# Nanobody variants against the toxin MqsR

A tryptophan on a strand of MqsR, a type II toxin-antitoxin system toxin from Pseudomonadota, is the landmark of the site this nanobody covers. All structures and outcomes described here are computed, and none has been measured.

Target sequence: MPVKRTPHHDLKAIQAKFADVDTLEITSKAARDAQKIGYSLEDIVDVVQALEPGDFIKSETAHNPPNHRLWHDTYNIPCDGLWLYLKFAGETLIDVVLTSFKEV

Starting nanobody: QVQLVESGGGLVQAGGSLRLSCAASGSDFIIGTMGWYRQAPGKQRELVAAISVDGRTSYGDFVKGRFTISRGNAKNTVYLQMNSLSVEDTAVYYCAAPADGNDGDNDPYWGQGTQVTVSS

A model of the two together, with the target as the first chain:
């Protein structure tokens, strides 16, 4: 099961793609989870822009169901009195989506 | 597997100070963001402080400048300097580090907890 210690999706490219609420690709679950802890879509964009390379945790292919082409990049960022967990999932930058936004 | 070893808890008078330490090790340990949570009886667990690899920090609102999280040179150790302690700070303090899990598993690794008791 492939796991790697460098991002599969380039962070700067992610940040460029998700620089605006109108370009943000996010699942309904991630958006609802963010709303529960007080983050609007605009706030989510701000957190994505605040990510640094050192916030990266791991990159791993999907398990359920297994998919060697679908990569999950996980980040943890301390911010706003919280400790947040973000996950980006996709095969390539074109189809990458923010699939998790919640407290650690 | 990841092991988190906490130390530094104990009994202290109100207004006093304690310094908590947490050292992470193990084959699955990833150098990443680390932090402290606390839980008092009958209360929900709450974030005390978290620190990124490059030193950016986040503190729970109740900290109000009294606590400082810091990171050791080896990056696998974090400290929590707790000053101006009050009775409301009495809780079990837990060290946490990133989980090496799969899809849908976002739980961090937790230490066993260290008791901090503040007497008036």
């Amino acid at each position: 099961m492939p796991v790697k210690r460098t991002p599969h999706h380039d962070l700067k490219a992610i940040q460029a793609k998700f620089a605006d609420v109108d370009t943000l690709e996010i699942t309904s679950k991630a958006a609802r989870d963010a709303q529960k802890i007080g983050y609007s879509l605009e706030d989510i964009v701000d957190v994505v822009q605040a990510l640094e390379p050192g916030d990266f945790i791991k990159s791993e292919t999907a398990h359920n169901p297994p998919n060697h082409r679908l990569w999950h990049d996980t980040y943890n960022i301390p911010c706003d009195g919280l400790w947040l967990y973000l996950k980006f999932a996709g095969e390539t930058l074109i189809d990458v989506v923010l699939t998790s936004f919640k407290e650690v | 597997q990841v092991q988190l070893v906490e130390s530094g808890g104990g009994l202290v008078q109100a207004g006093g100070s304690l310094r908590l330490s947490c050292a992470a090790s193990g084959s699955d340990f990833i150098i990443g963001t680390m932090g402290w949570y606390r839980q008092a009886p009958g209360k929900q667990r709450e974030l005390v402080a978290a620190i990124s690899v490059d030193g950016r920090t986040s503190y729970g609102d109740f900290v109000k400048g009294r606590f400082t999280i810091s990171r050791g040179n080896a990056k696998n150790t974090v400290y929590l300097q707790m000053n101006s302690l009050s009775v409301e700070d009495t809780a079990v303090y837990y060290c946490a580090a990133p989980a090496d899990g799969n899809d849908g598993d976002n739980d961090p690794y937790w230490g066993q907890g260290t008791q901090v008791t503040v007497s008036s």

Numbering is sequential along each chain, with no antibody scheme. Initially, binder Thr33, Tyr37, Leu47, Ala50 and Ala96 surround that tryptophan, target Trp83. Each mutant makes one swap in the running best, beginning with the starting nanobody.

## 1. Gly35Tyr

Binder Gly35, in CDR1, only grazes target Trp83. With tyrosine here, the mutant ranks far lower than the running best. No reliable complex is predicted, perhaps because the ring has no room beside Trp83.

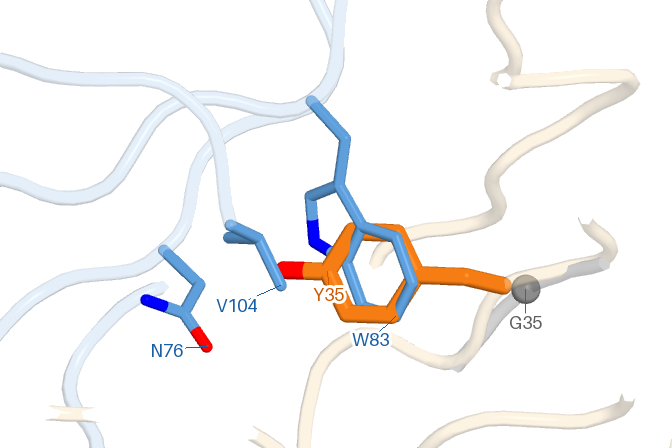
Gly35Tyr overlaid on the earlier pose, with the old residue gray, the new one orange and target Asn76, Trp83 and Val104 blue. Throughout, dashed lines are the polar contacts of just the one model drawn; the text goes by what most predictions agree on, which may be fewer bonds.

## 2. Arg56Ile

Isoleucine replaces CDR2 Arg56, which lies against target Glu52 and forms a salt bridge with Asp55. Predicted binding is greatly reduced. The pose becomes uncertain, plausibly because a short hydrocarbon cannot pair with this acidic patch.

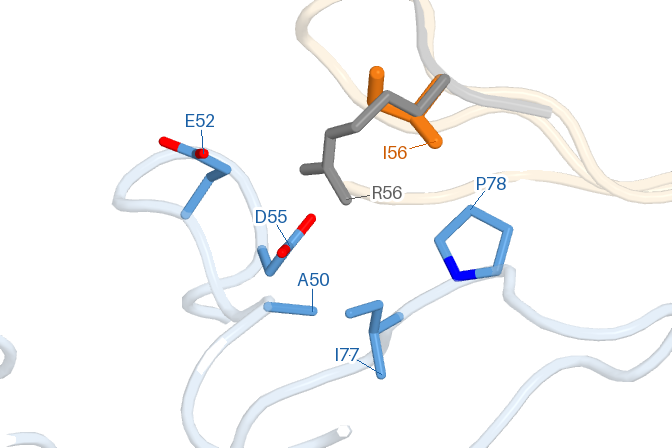
Arg56Ile overlaid on the earlier pose, near target Glu52 and Asp55.

## 3. Ser58Trp

CDR2 Ser58 nestles against target Pro78 and hydrogen-bonds to the backbone of Cys79, Gly81 and Leu82. The tryptophan mutant underperforms badly in silico. It has no dependable pose, probably because the swap removes the hydroxyl and crowds a tight turn.

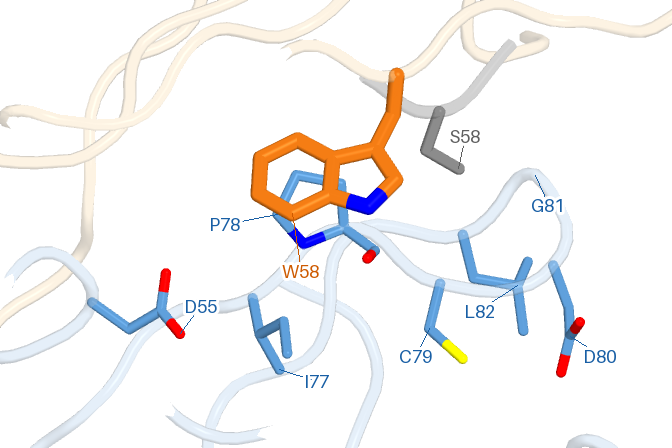
Ser58Trp beside the target stretch from Pro78 to Leu82.

## 4. Ser52Gly

CDR2 Ser52, which rests on target Pro78, becomes glycine. Predicted binding is essentially unchanged, and serine stays. Glycine scarcely reaches Pro78, but binder Arg56 gains a hydrogen bond to the target's Ala50 backbone, and binder Thr33 switches its hydrogen bond from target Asn76 to Trp83. These adjustments may offset the lost packing.

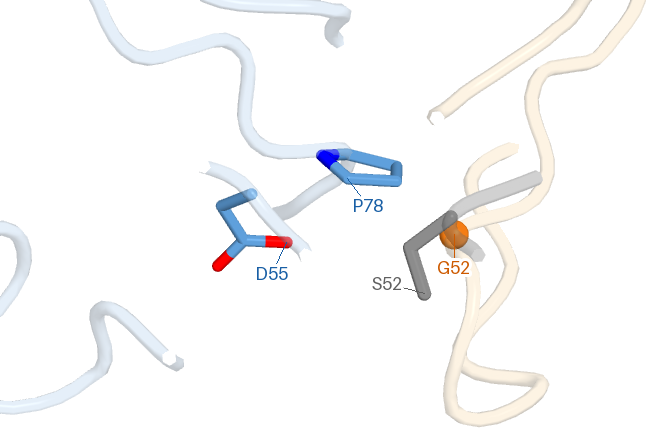
Ser52Gly with target Asp55 and Pro78.

## 5. Asp54Lys

This swap reverses the charge of CDR2 Asp54, which sits near the similarly negative target Glu52. The mutant ranks lower. Despite the apparent charge match, it cannot be placed confidently. One possibility is that aspartate helps position binder Arg56, which lysine would repel.

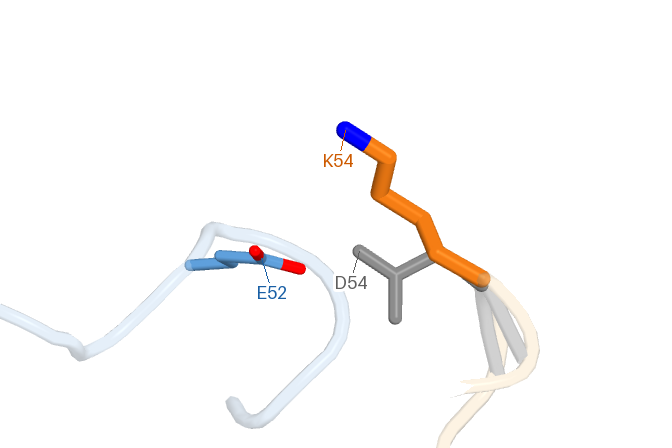
Asp54Lys near target Glu52.

## 6. Gly101His

Histidine replaces CDR3 Gly101, whose backbone hydrogen-bonds to target Lys58. The mutant ranks about level with the running best and is not kept. The bond persists and the ring adds no contact, suggesting that the main chain does the work here.

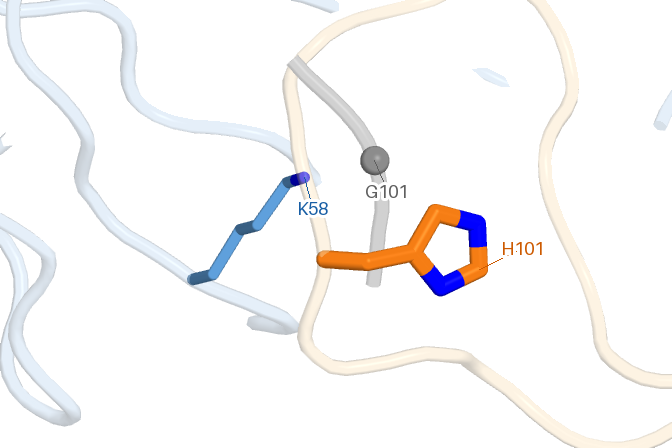
Gly101His with target Lys58.

## 7. Ser52Ile

Binder Ser52, against target Pro78, now becomes isoleucine. This mutant is predicted to bind far more weakly, and no convincing pose emerges. Since glycine is tolerated, branched bulk is a likelier cause than loss of the hydroxyl.

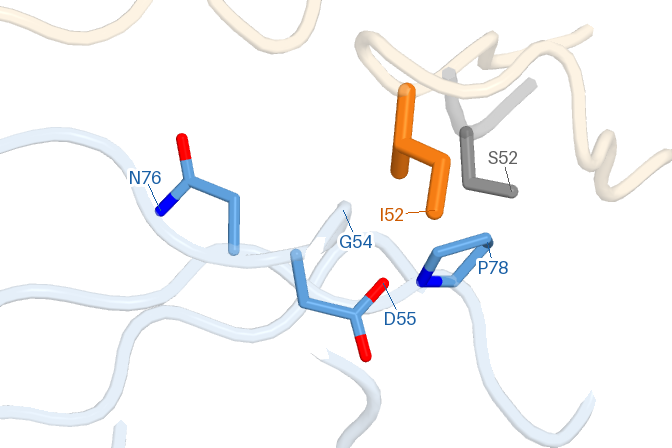
Ser52Ile among target Gly54, Asp55, Asn76 and Pro78.

## 8. Arg56Phe

Phenylalanine takes the place of binder Arg56, the salt-bridge partner of target Asp55. The swap is expected to reduce affinity sharply. The binder's placement is unresolved, suggesting that a large neutral ring cannot stand in for the positive charge.

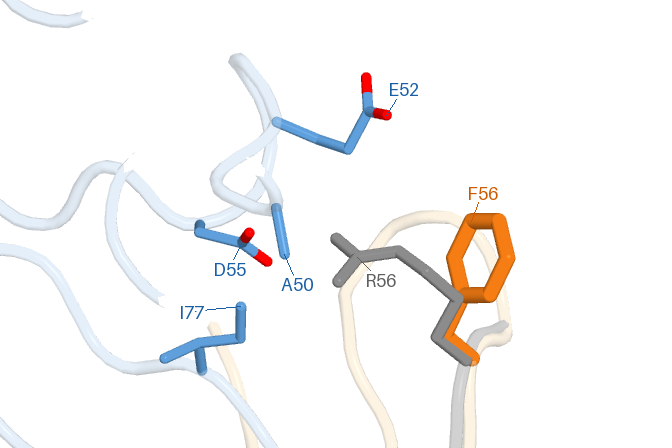
Arg56Phe superposed on the earlier pose, with target Ala50, Glu52, Asp55 and Ile77.

## 9. Gly35Asn

Binder Gly35, at the edge of target Trp83, changes to asparagine. The mutant ranks far lower and lacks a trustworthy pose. A modest polar side chain thus fares like tyrosine, which points to limited space.

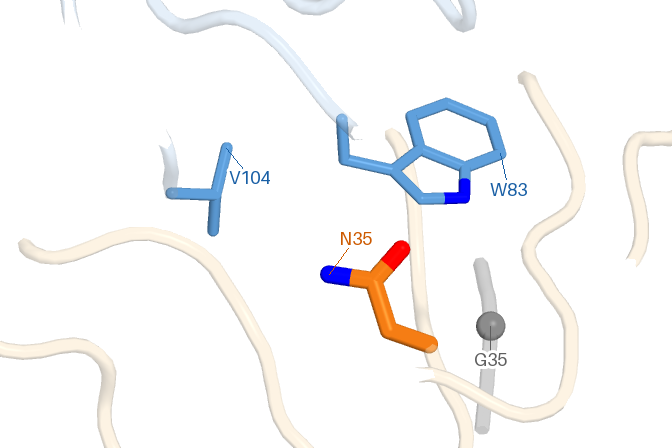
Gly35Asn beside target Trp83 and Val104.

## 10. Val53Trp

CDR2 Val53 leans on target Gly54, in a helix. With tryptophan instead, predicted binding is reduced. The ring still meets Gly54, but binder Thr33 and Ser58 lose hydrogen bonds to the backbone of target Asn76 and Cys79, respectively. The bulk may shift the binder, at a cost that new contacts by its Thr33 and Ala50 do not repay.

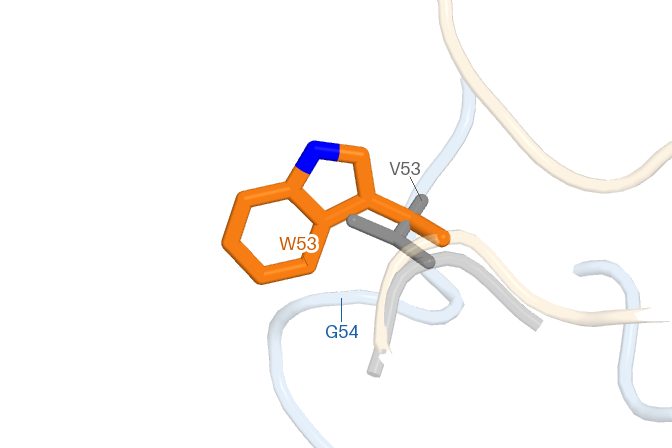
Val53Trp with target Gly54.

## 11. Arg56Asn

Asparagine replaces binder Arg56 opposite target Glu52 and Asp55. The mutant underperforms by a wide margin in silico, with no well-defined complex. Aliphatic, aromatic and neutral polar replacements fare alike, so arginine's charge and reach both seem to matter.

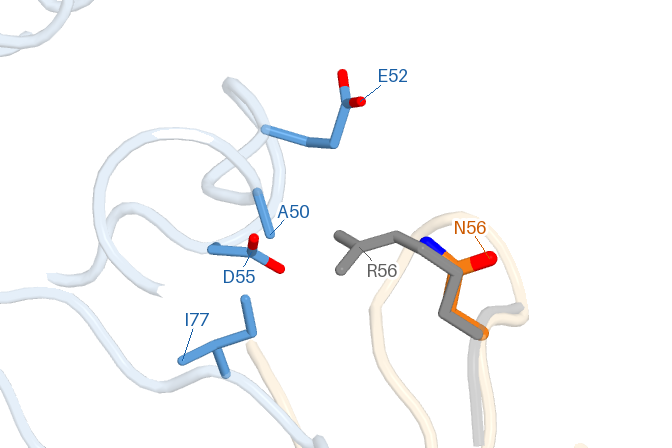
Arg56Asn overlaid on the earlier pose, facing target Glu52 and Asp55.

## 12. Asp103Glu

CDR3 Asp103, in faint contact with target Glu60, is lengthened to glutamate. The mutant ranks far higher and becomes the running best. Binder Glu103 packs against target Asn64. The extra methylene may let the same charge reach a more suitable, neutral neighbour.

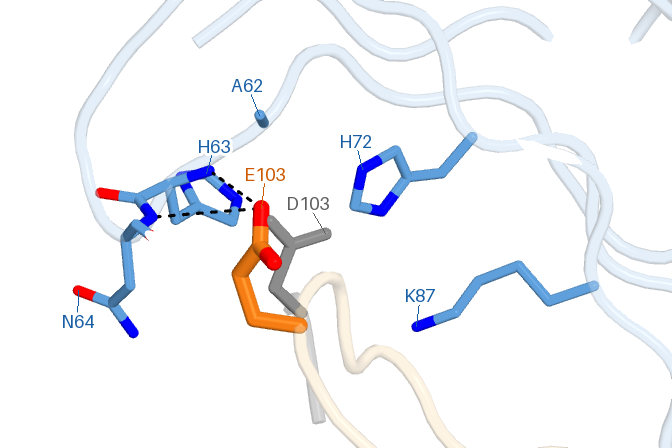
Asp103Glu with target Ala62, His63, Asn64, His72 and Lys87.

## 13. Gly35Phe

With Glu103 carried forward, phenylalanine replaces binder Gly35, which brushes target Trp83. Predicted binding is much reduced. As with tyrosine and asparagine, the pose is unreliable, consistent with too little room for these side chains.

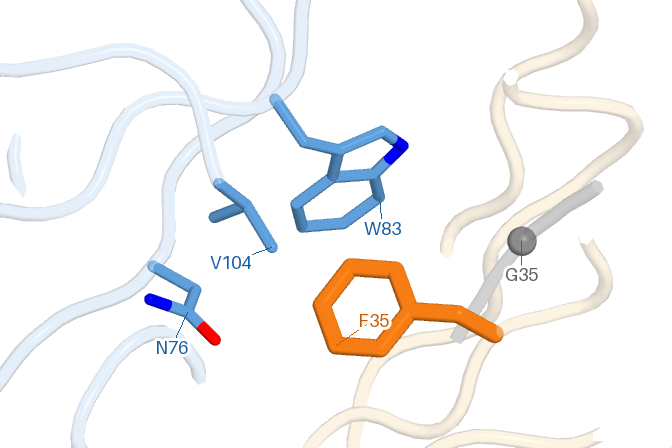
Gly35Phe near target Asn76, Trp83 and Val104.

## 14. Asn102Asp

CDR3 Asn102 lies against target His63 and hydrogen-bonds to it. The aspartate mutant is predicted to bind more weakly. It makes only glancing contact with target His63 and Glu60, possibly because it loses the amide donor and is repelled by Glu60.

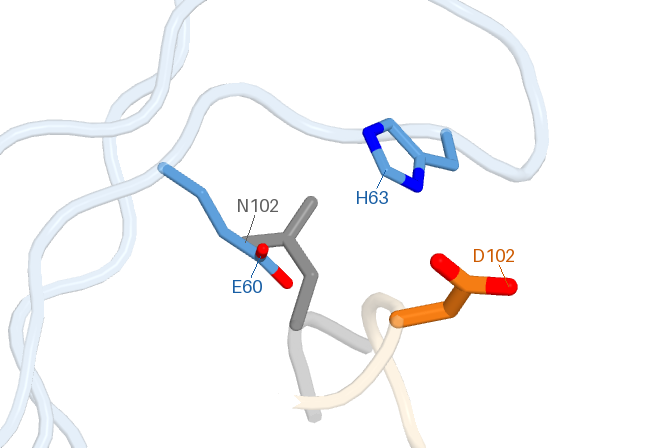
Asn102Asp with target Glu60 and His63, the earlier binder overlaid on the new pose.

## 15. Asp100Lys

CDR3 Asp100 forms a salt bridge with target Lys58 while lying near acidic Glu60. Swapping in lysine is expected to reduce affinity. The new side chain meets target Val3 instead, while binder Ile30 leaves target Arg5 and binder Gly101 loses its bond to Lys58. Repulsion from these basic residues may displace the loop.

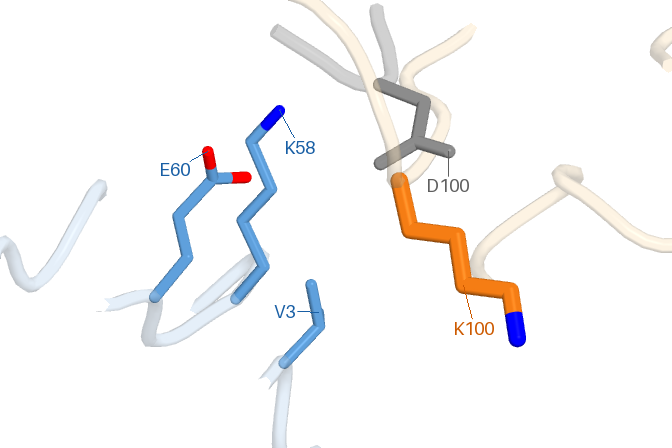
Asp100Lys with target Val3, Lys58 and Glu60.

## 16. Asp54Ser

Serine removes the charge of binder Asp54, now close to both target Glu52 and Asp55. The mutant ranks lower. Serine hydrogen-bonds to Glu52 and other contacts form, but binder Arg56 loses its Glu52 packing and Asp55 salt bridge. Together with the lysine mutant, this suggests that Asp54 helps orient Arg56.

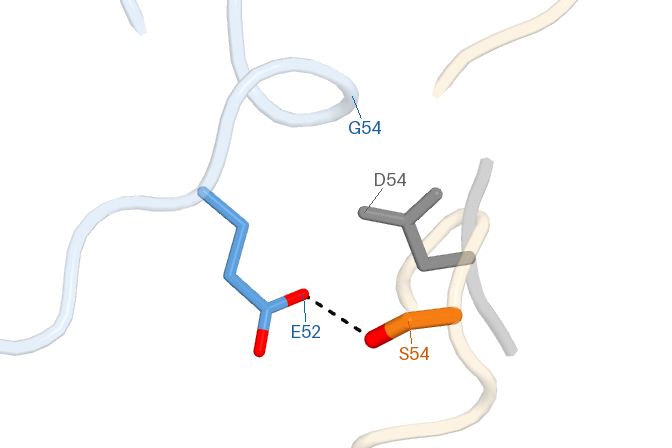
Asp54Ser beside target Glu52 and Gly54.

## 17. Pro98Met

CDR3 Pro98, resting on target Ile57, becomes methionine. The mutant outperforms the running best in silico and replaces it. Methionine keeps Ile57 and also reaches target Asn76 and Val104, so its flexible chain probably fills this largely nonpolar patch better. Binder Asp28 and Asp100 also engage target Arg5, although binder Gly101 loses its bond to target Lys58.

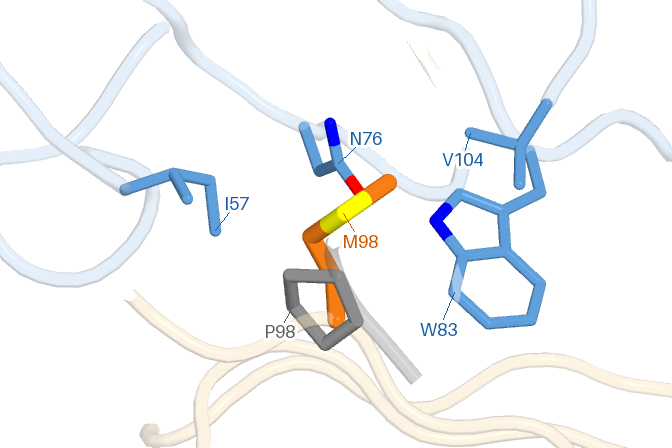
Pro98Met among target Ile57, Asn76, Trp83 and Val104.

## 18. Ala96Arg

Arginine replaces CDR3 Ala96, which sits against target Trp83. Predicted binding is severely reduced. No credible pose remains, presumably because a long, charged chain cannot fit where a methyl group meets the ring.

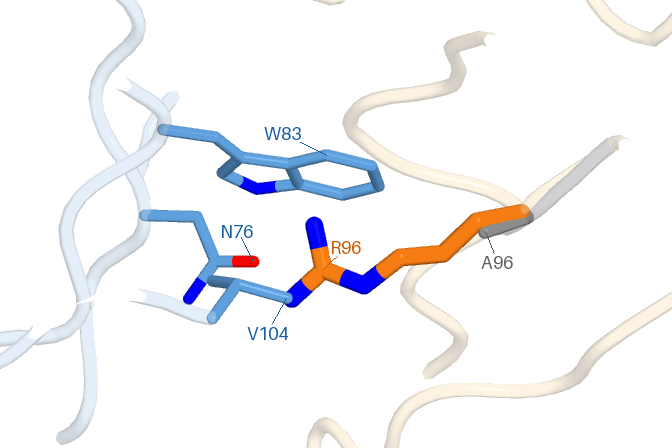
Ala96Arg superposed on the earlier pose, with target Asn76, Trp83 and Val104.

## 19. Ala99Ser

CDR3 Ala99, in marginal contact with target Ile57, becomes serine. The mutant ranks higher and is kept. Serine touches Ile57 just as lightly, so the contacts do not explain the gain.

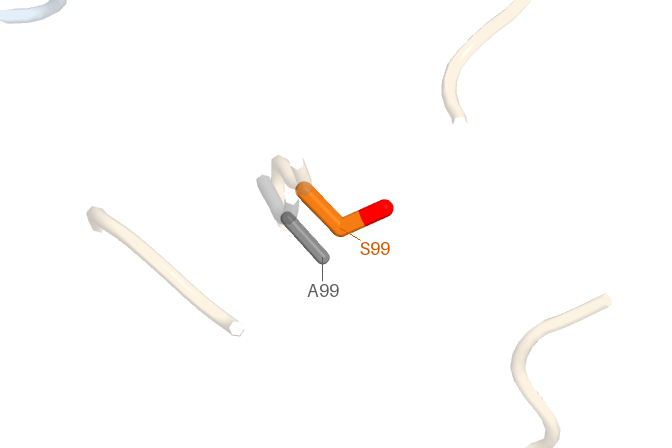
Ala99Ser, with no target residue close enough to draw.

## The best design and what the target favors

The best design overall is Pro98Met+Ala99Ser+Asp103Glu, which ranks far higher than the start and has a confidently predicted interface.

Final sequence: QVQLVESGGGLVQAGGSLRLSCAASGSDFIIGTMGWYRQAPGKQRELVAAISVDGRTSYGDFVKGRFTISRGNAKNTVYLQMNSLSVEDTAVYYCAAMSDGNEGDNDPYWGQGTQVTVSS

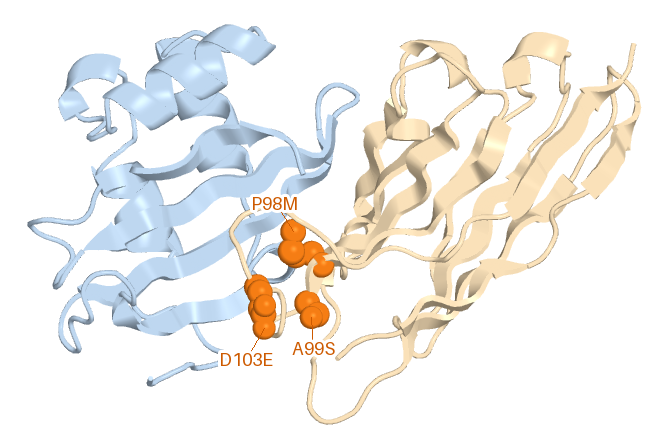
The final complex, with the target pale blue, the binder pale orange and side chains that differ from the start as orange spheres.

The predictions favor a close fit around target Trp83, supplied by binder Thr33, Tyr37, Leu47, Ala50 and Ala96, with glycine at binder position 35. In CDR2, they favor a small residue at 52, serine at 58 to bond with the target backbone, and Arg56 against target Asp55, with binder Asp54 retained despite its acidic surroundings.

In CDR3, they favor methionine at 98 for nonpolar packing, serine at 99, a neutral amide at 102 and glutamate at 103, although Glu103 is not among the final design's main contacts. Acidic binder residues meet the target's basic ones in the final model: Asp28 and Asp100 pair with target Arg5, and Asp105 with target Lys87 and Lys102.

On the binder, the predictions argue against added bulk at 35, 52, 53, 58 and 96, neutral replacements for Arg56, lysine at 54 or 100, and aspartate at 102.